The target is a bacterial acylphosphatase.

Target sequence: MTTAIHCLVRGQVQGVGYRAWCQGEAVTRGLSGWVRNRQSGDVETVLAGPSDIVNEMLAALWSGPAGASVSAVEGTPTEERPRGDFHVRPTV

Starting binder sequence: SEEEERRAREILRRQVRAFGENIVRFLRERGRGEFSEEQLRRLEEFLERLPLGDDERLVRYLREEGFEEYAEEIVRRYEAFLRTLELLA

Predicted complex (target, then binder):
């Protein structure tokens, strides 16, 4: 079973290498989607793939790279169906 | 099946460990050596064993084991983590 989840990652998560870390983890796990910074200070990501893998990735977002301090990971199912690779998108 | 249940428990264990690492990192940053490594390891083990959603037991442990100054933030993160897990259930 595959799924796609839209997530907001809150905390001290920008300027600490979070997007690059997220992309690396997603690629290693074979997930499709994207990650970007929001002007709010949040990191936004869409994770798509096998549900077990997405579930593990959502939990991994709580850790992040060494410099991150994640205070929340808020996920919502999404209709978006990214294909192929995992990309870093421009900040919005 | 028994295999599916075993896999689900293992995934949950890994999820709780990731959360535990989050909490320990937070305490290391804010505490600046205030907490011993043994104290932090015991907290990780406690979080792994805590029945999901037992906030009262979590609050009690944090008070008794010297984490009271940070308990409000830890509980807030725990509740957010539980909401993450509910999405995936």
């Amino acid at each position: 079973m595959t799924t796609a989840i839209h997530c907001l990652v809150r905390g001290q998560v920008q300027g600490v290498g979070y997007r690059a870390w997220c992309q690396g983890e997603a690629v290693t796990r074979g997930l499709s989607g994207w990650v970007r910074n929001r002007q709010s200070g949040d990191v936004e990501t869409v994770l798509a793939g096998p549900s077990d893998i997405v579930n593990e990735m959502l939990a991994a977002l709580w850790s992040g790279p060494a410099g991150a301090s994640v205070s929340a990971v808020e996920g919502t199912p999404t209709e978006e169906r990214p294909r192929g690779d995992f990309h870093v998108r421009p900040t919005v | 099946s028994e295999e599916e249940e075993r896999r689900a428990r293992e995934i949950l264990r890994r999820q709780v460990r990731a959360f535990g690492e989050n909490i320990v990192r937070f305490l290391r940053e804010r505490g600046r050596g205030e907490f011993s490594e043994e104290q932090l390891r015991r907290l990780e083990e406690f979080l792994e064993r805590l029945p999901l959603g037992d906030d009262e037991r979590l609050v009690r442990y944090l008070r008794e084991e010297g984490f009271e100054e940070y308990a409000e933030e830890i509980v807030r993160r725990y509740e957010a983590f539980l909401r993450t897990l509910e999405l995936l259930a």

Nothing here rests on binding measurements: every structure and outcome is a prediction.

## Step 1: Positions 7, 73 and 81

Q: What do Arg7His, Glu73Leu and Phe81Leu do to the starting binder?

A: Predicted binding is far weaker, so the starting design stays. Binder Arg7 normally forms a salt bridge with target Asp52, Phe81 rests against target Trp62, and Glu73 only grazes target Ser71. The variant cannot be placed reliably, and this step does not separate the three effects.

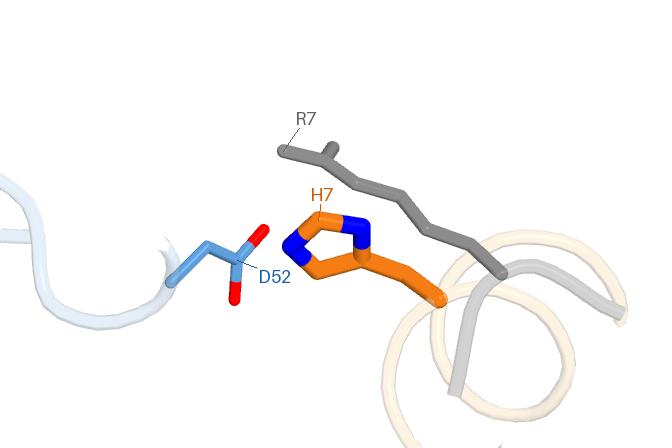
Arg7His near target Asp52, overlaid on the earlier pose, with the old side chain gray, the new one orange and the target blue. The close-ups each come from a single predicted structure, whose polar contacts are dashed; the text follows the consensus of the predictions, so the two can differ.

## Step 2: Positions 13, 14 and 88

Q: How does the binder fare with Arg13Glu, Arg14Leu and Leu88Met?

A: It is far more likely to bind, by the model, and becomes the best design so far. On the binder's first helix, Leu14 lies against target Glu56 where arginine made a salt bridge, while position 13 has no lasting contact before or after. Near the binder's end, Met88 keeps leucine's contact with target Asn55 but not Leu58. Binder Glu21 also loses its hydrogen bond to target Ser63. These contacts do not explain the gain, and no single replacement can take the credit.

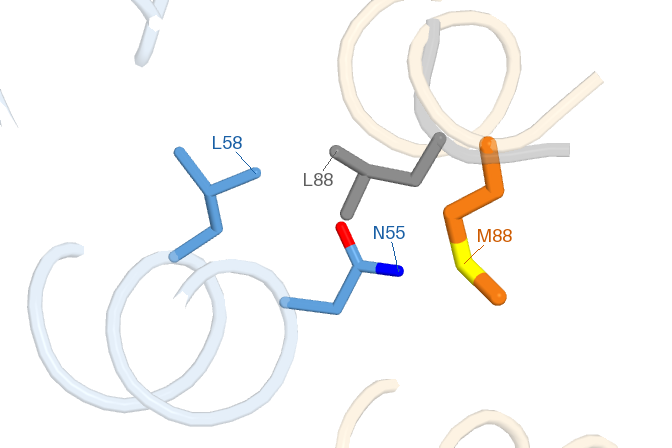
Leu88Met beside target Asn55 and Leu58.

## Step 3: Position 14

Q: With those replacements carried forward, what does Leu14Tyr do?

A: It is expected to reduce affinity, so leucine stays. Tyrosine still touches target Glu56 and also reaches Ala59, but binder Thr84 loses a hydrogen bond to target Trp62. The larger ring may shift how the binder sits.

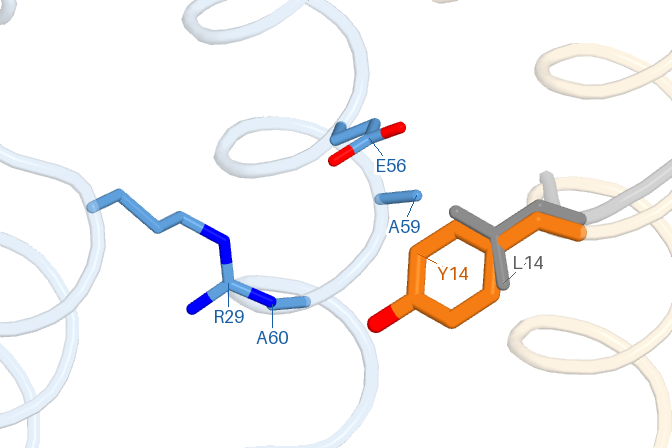
Leu14Tyr among target Arg29, Glu56, Ala59 and Ala60.

## Step 4: Position 19

Q: What happens when Phe19His exchanges one ring for another?

A: Predicted binding is much weaker, and phenylalanine is retained. Binder Phe19 presses against target Trp62, whereas the histidine variant finds no dependable position. A smaller, more polar ring probably covers the tryptophan less well.

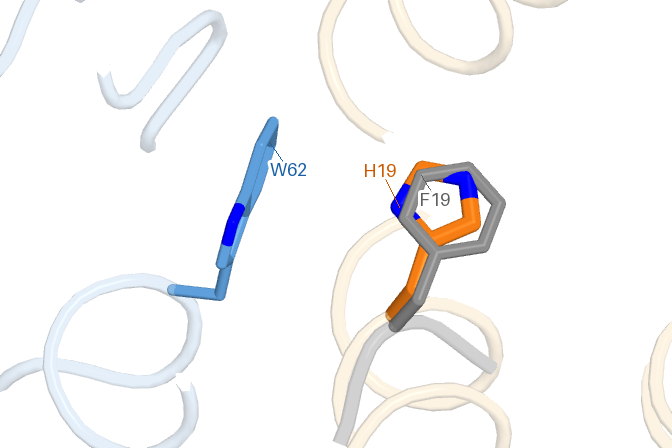
Phe19His next to target Trp62.

## Step 5: Positions 14, 26 and 77

Q: What follows from Leu14Ser, Phe26Ala and Arg77Asn together?

A: The model makes this variant far less likely to bind, and it is dropped. Beforehand, binder Leu14 touches target Glu56, and Phe26 brushes target Ser69. Binder Arg77 lies along target Ser71 and hydrogen-bonds to Ser69 and the Val70 backbone. Shorter side chains may lose this reach, but the new complex is too uncertain to tell.

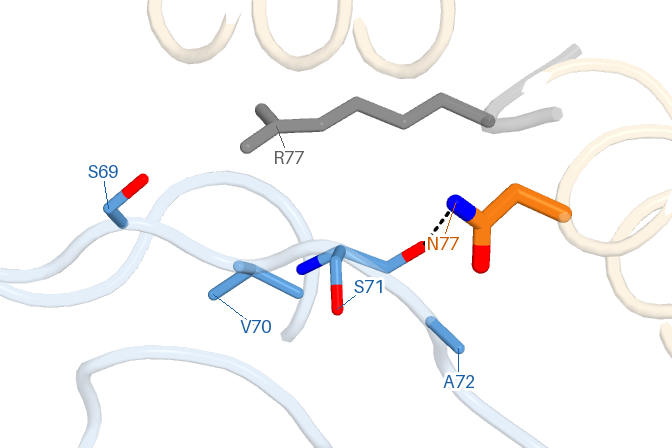
Arg77Asn beside target Ser69, Val70, Ser71 and Ala72.

## Step 6: Position 81

Q: How does Phe81Ile, on the binder's fourth helix, compare?

A: It is expected to reduce affinity sharply, so Phe81 remains. Isoleucine still touches target Trp62, but binder Phe19 loses its packing on that residue and binder Thr84 its hydrogen bond. This suggests that the flat aromatic ring organizes its neighbours around the tryptophan in a way a branched aliphatic group cannot.

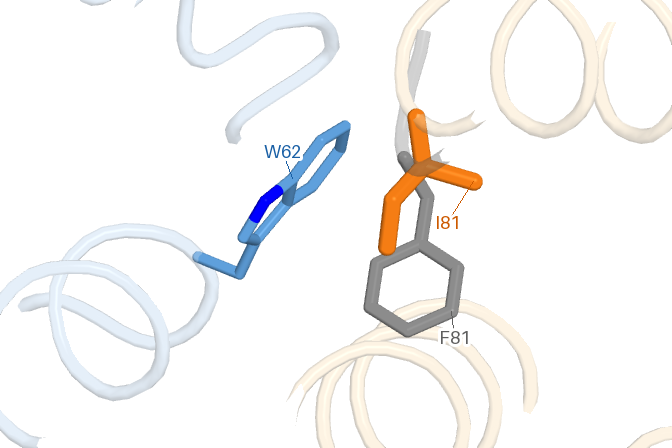
Phe81Ile next to target Trp62.

## Step 7: Position 22

Q: What is the effect of Asn22Trp?

A: Predicted binding is far weaker, and asparagine stays. Binder Asn22 sits against target Trp62 and hydrogen-bonds to the backbone of target Trp62 and Val70. No trustworthy complex emerges with tryptophan, which probably cannot reproduce the small amide's bonds.

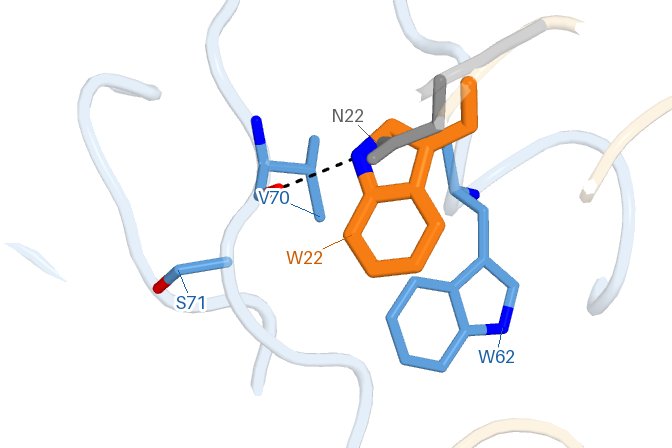
Asn22Trp near target Trp62, Val70 and Ser71.

## Step 8: Position 87

Q: What about Leu87Tyr, at the end of the fourth helix?

A: By the model, this variant is less likely to bind, and it is set aside. Leucine touches target Ile5 and Gly75, while tyrosine leaves Ile5 and lies along target Gly75, Thr76 and Pro77. The contacts alone do not explain the decline.

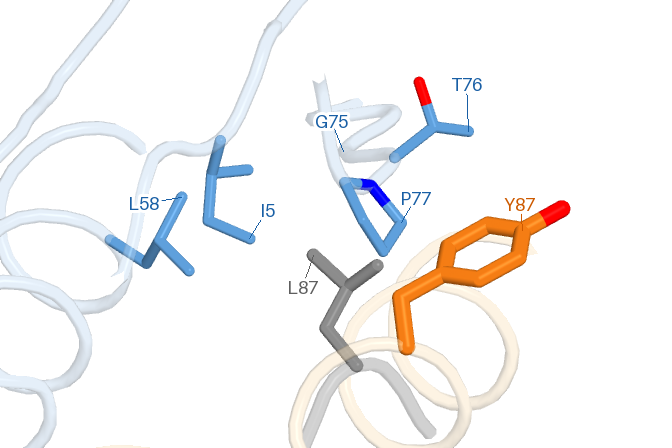
Leu87Tyr with target Ile5, Gly75, Thr76 and Pro77.

## Step 9: Position 18

Q: How does the binder respond to Ala18Tyr?

A: Predicted binding is about the same, so alanine is kept. Tyrosine preserves the contact with target Ala59, adds target Ala60 and Ser63, and hydrogen-bonds to target Arg29. Binder Glu21 and Arg25 gain hydrogen bonds to target Ser63, but binder Arg7 loses a salt bridge to target Glu56. The gains and losses may cancel.

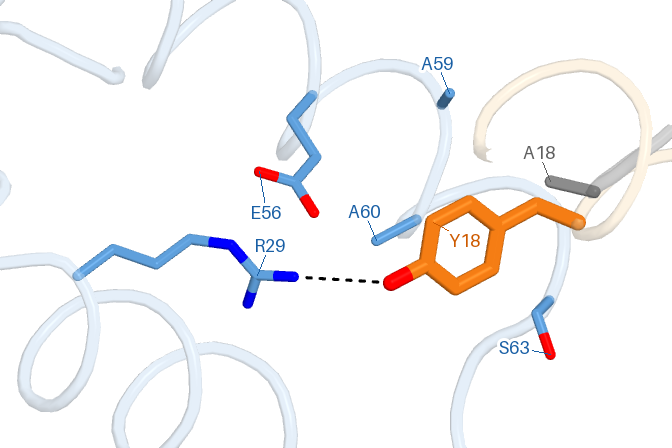
Ala18Tyr among target Arg29, Ala59, Ala60 and Ser63.

## Step 10: Positions 18, 80 and 81

Q: What comes of combining Ala18Leu, Ala80Ile and Phe81Gln?

A: The set is expected to reduce affinity greatly and is discarded. In the best design so far, binder Ala18 touches target Ala59, Ala80 meets target Trp62 and Ala72, and Phe81 also meets Trp62. The variant has no reliable placement. Losing Phe81 is a plausible cause, given step 6, though crowding by the larger side chains could contribute.

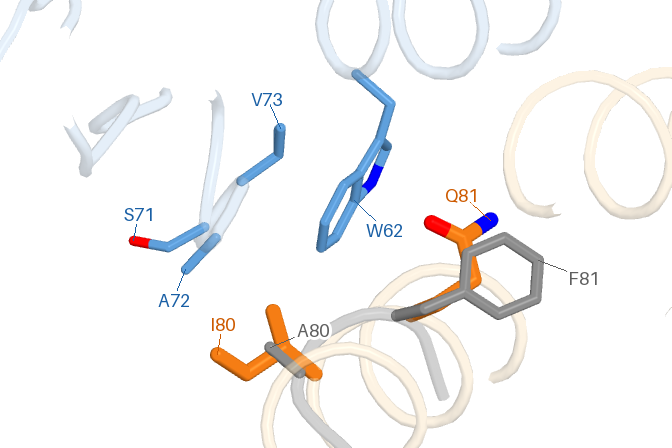
Ala80Ile and Phe81Gln overlaid on the earlier pose, near target Trp62 and Ala72.

## Step 11: Positions 11, 73 and 81

Q: Where do Ile11Tyr, Glu73Leu and Phe81Val lead?

A: Predicted binding is much weaker, and none is kept. Binder Ile11 ordinarily rests on target Asp52 and Asn55, Glu73 skims target Ser71, and Phe81 covers target Trp62. The new arrangement is uncertain, and the missing Phe81 ring is again a suspect, though not isolated here.

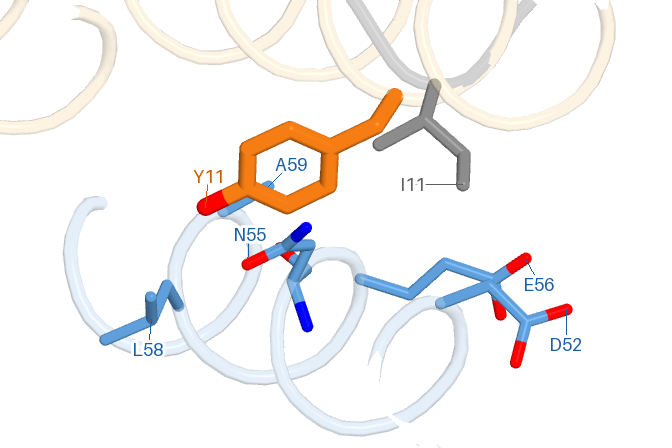
Ile11Tyr overlaid on the earlier pose, near target Asp52, Asn55 and Glu56.

## Step 12: Position 87

Q: What does a polar side chain do in Leu87Gln?

A: It is expected to enhance affinity and joins the best design so far. Like tyrosine, glutamine leaves target Ile5 and lies along Gly75, Thr76 and Pro77. This time, binder Arg83 gains a salt bridge to target Glu74, Thr84 a hydrogen bond to the target's Gly75 backbone, and Met88 a contact with target Ile5. In exchange, binder Arg7, Arg77 and Ala80 lose links to target Glu56, Ser69 and Trp62, respectively. A slim, flexible side chain may let the helix settle against this strand better than a bulky ring does.

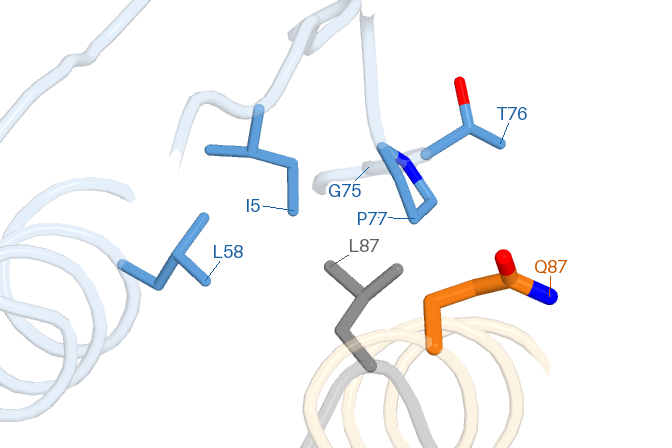
Leu87Gln with target Ile5, Gly75, Thr76 and Pro77.

## Step 13: Positions 22, 77 and 84

Q: With Gln87 in place, how do Asn22Trp, Arg77Met and Thr84Met fare?

A: The variant is far less likely to bind, by the model, and is not kept. All three original residues hydrogen-bond to the target's backbone: Asn22 at Trp62 and Val70, Arg77 at Val70, and Thr84 at Val73 and Gly75. The largely nonpolar replacements probably forfeit these bonds, although no reliable structure shows it. Asn22Trp alone already has a large effect in step 7.

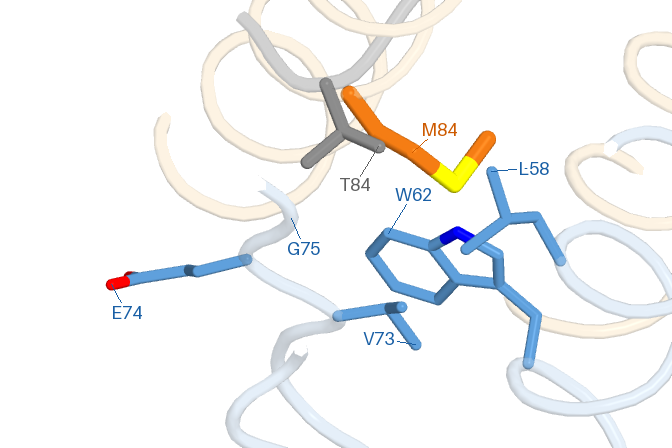
Thr84Met overlaid on the earlier pose, near target Leu58, Trp62, Val73 and Gly75.

## Step 14: Position 64

Q: What does reversing a charge with Glu64Arg do?

A: Predicted binding is essentially unchanged, and glutamate stays. Neither side chain makes a lasting target contact from the binder's third helix, which likely explains the indifference. Binder Arg7 regains its salt bridge to target Glu56 without evident benefit.

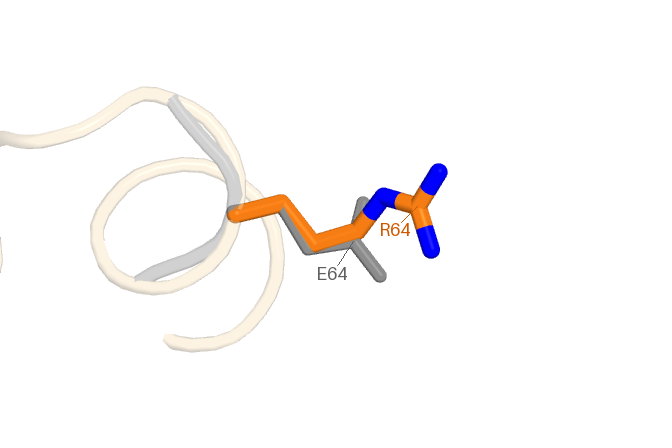
Glu64Arg, with no target residue close enough to draw.

## Step 15: Positions 7, 73 and 81

Q: What results from Arg7Phe, Glu73Asp and Phe81Met?

A: Together they are expected to reduce affinity greatly, so all are dropped. Phe7 keeps arginine's contact with target Asp52 and adds Ser51, Asp73 loses a faint touch on target Ser71, and Met81 still meets target Trp62. Elsewhere, binder Ile11 leaves target Asp52 and Met88 leaves target Ile5. As in step 6, merely touching Trp62 may not replace the ring, but the other replacements could also matter.

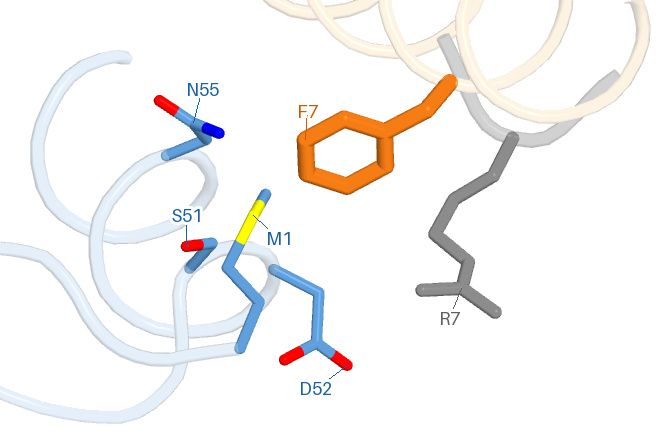
Arg7Phe near target Ser51, Asp52 and Asn55, with the old binder overlaid on the new pose.

## Step 16: Positions 15, 25 and 77

Q: How do Gln15Glu, Arg25Asn and Arg77Tyr change things?

A: Predicted binding is far weaker, and the best design so far stands. Binder Gln15, Arg25 and Arg77 hydrogen-bond to the backbone of target Asn55, Ser63 and Val70, respectively. The variant's placement is unresolved. Losing the arginines' reach, or putting negative charge near target Glu56, could be responsible.

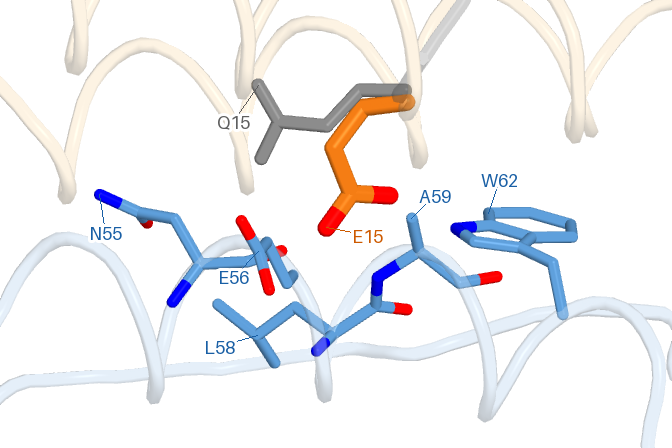
Gln15Glu overlaid on the earlier pose, near target Asn55, Glu56 and Ala59.

## Step 17: Position 22

Q: What happens with Asn22Ile?

A: By the model, the variant is much less likely to bind, so Asn22 remains. No convincing complex forms. Isoleucine is far smaller than tryptophan, so the shared problem is probably the loss of asparagine's hydrogen bonds to the backbone of target Trp62 and Val70, rather than bulk alone.

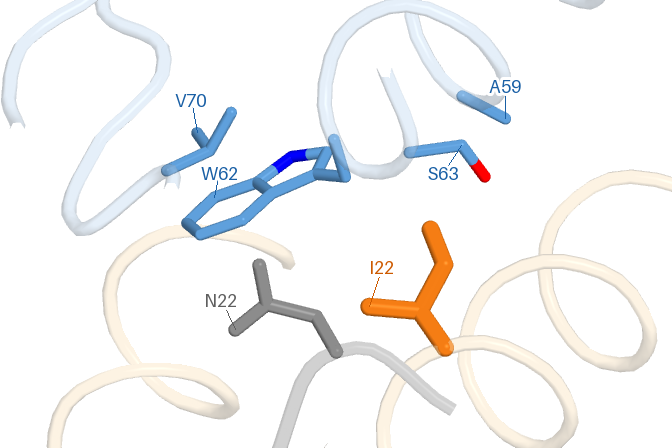
Asn22Ile near target Trp62, Ser63 and Val70.

## Step 18: Position 15

Q: What does Gln15Ala do?

A: Predicted binding is stronger, and the replacement is kept. Glutamine hydrogen-bonds to the target's Asn55 backbone and rests on target Ala59, which alanine only grazes. Binder Arg7 gains a salt bridge to target Glu56, and binder Ile11 now touches that residue too. Meanwhile, binder Ala18, Arg83 and Thr84 lose links to target Ala59, Glu74 and Gly75, respectively. The small side chain may let the first helix seat better, outweighing the lost bonds.

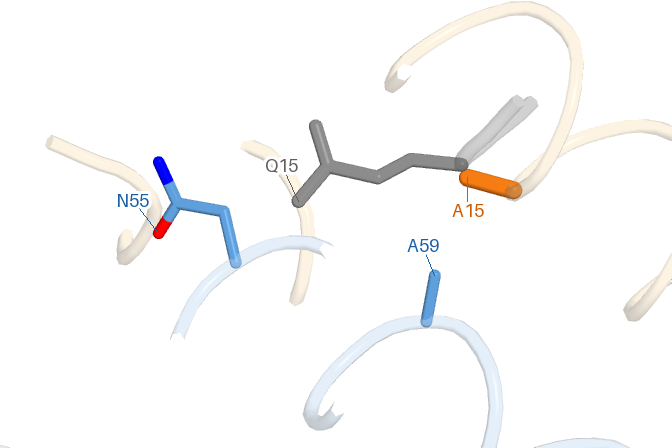
Gln15Ala beside target Asn55 and Ala59.

## The resulting design

The best design overall carries Arg13Glu, Arg14Leu, Gln15Ala, Leu87Gln and Leu88Met. Its predicted binding is far stronger than the starting binder's, and its interface is modelled with confidence.

Final sequence: SEEEERRAREILELAVRAFGENIVRFLRERGRGEFSEEQLRRLEEFLERLPLGDDERLVRYLREEGFEEYAEEIVRRYEAFLRTLEQMA

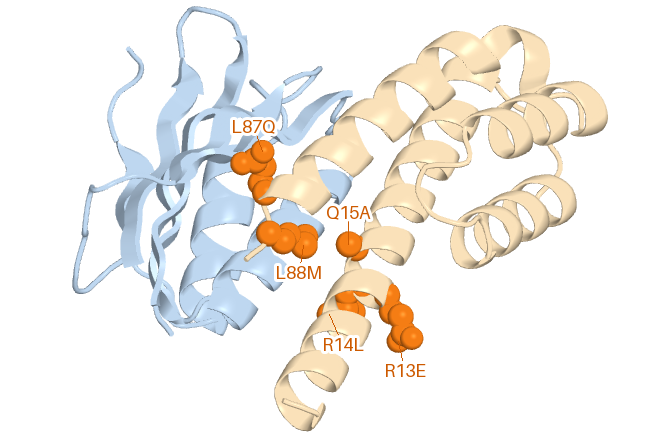
The final complex, with the target pale blue, the binder pale orange and the side chains that differ from the start as orange spheres.

## What this target wants

The predictions favor an interface built around target Trp62, with phenylalanine at binder positions 19 and 81 and asparagine at 22 to bond with the target's backbone. Single replacements support each of these choices.

Around that core, binder Arg25, Arg77 and Thr84 supply further hydrogen bonds to the target's backbone. Binder Arg7 pairs with the acidic target residues Asp52 and Glu56, with nonpolar Ile11 alongside. These positions change only in combinations, so their individual importance is inferred.

At the edges, the predictions favor alanine over glutamine at binder position 15, leucine over tyrosine at 14, and glutamine over either leucine or tyrosine at 87. They argue against giving up either core phenylalanine, placing a hydrophobic residue at 22, or adding bulk simply to touch more of the target.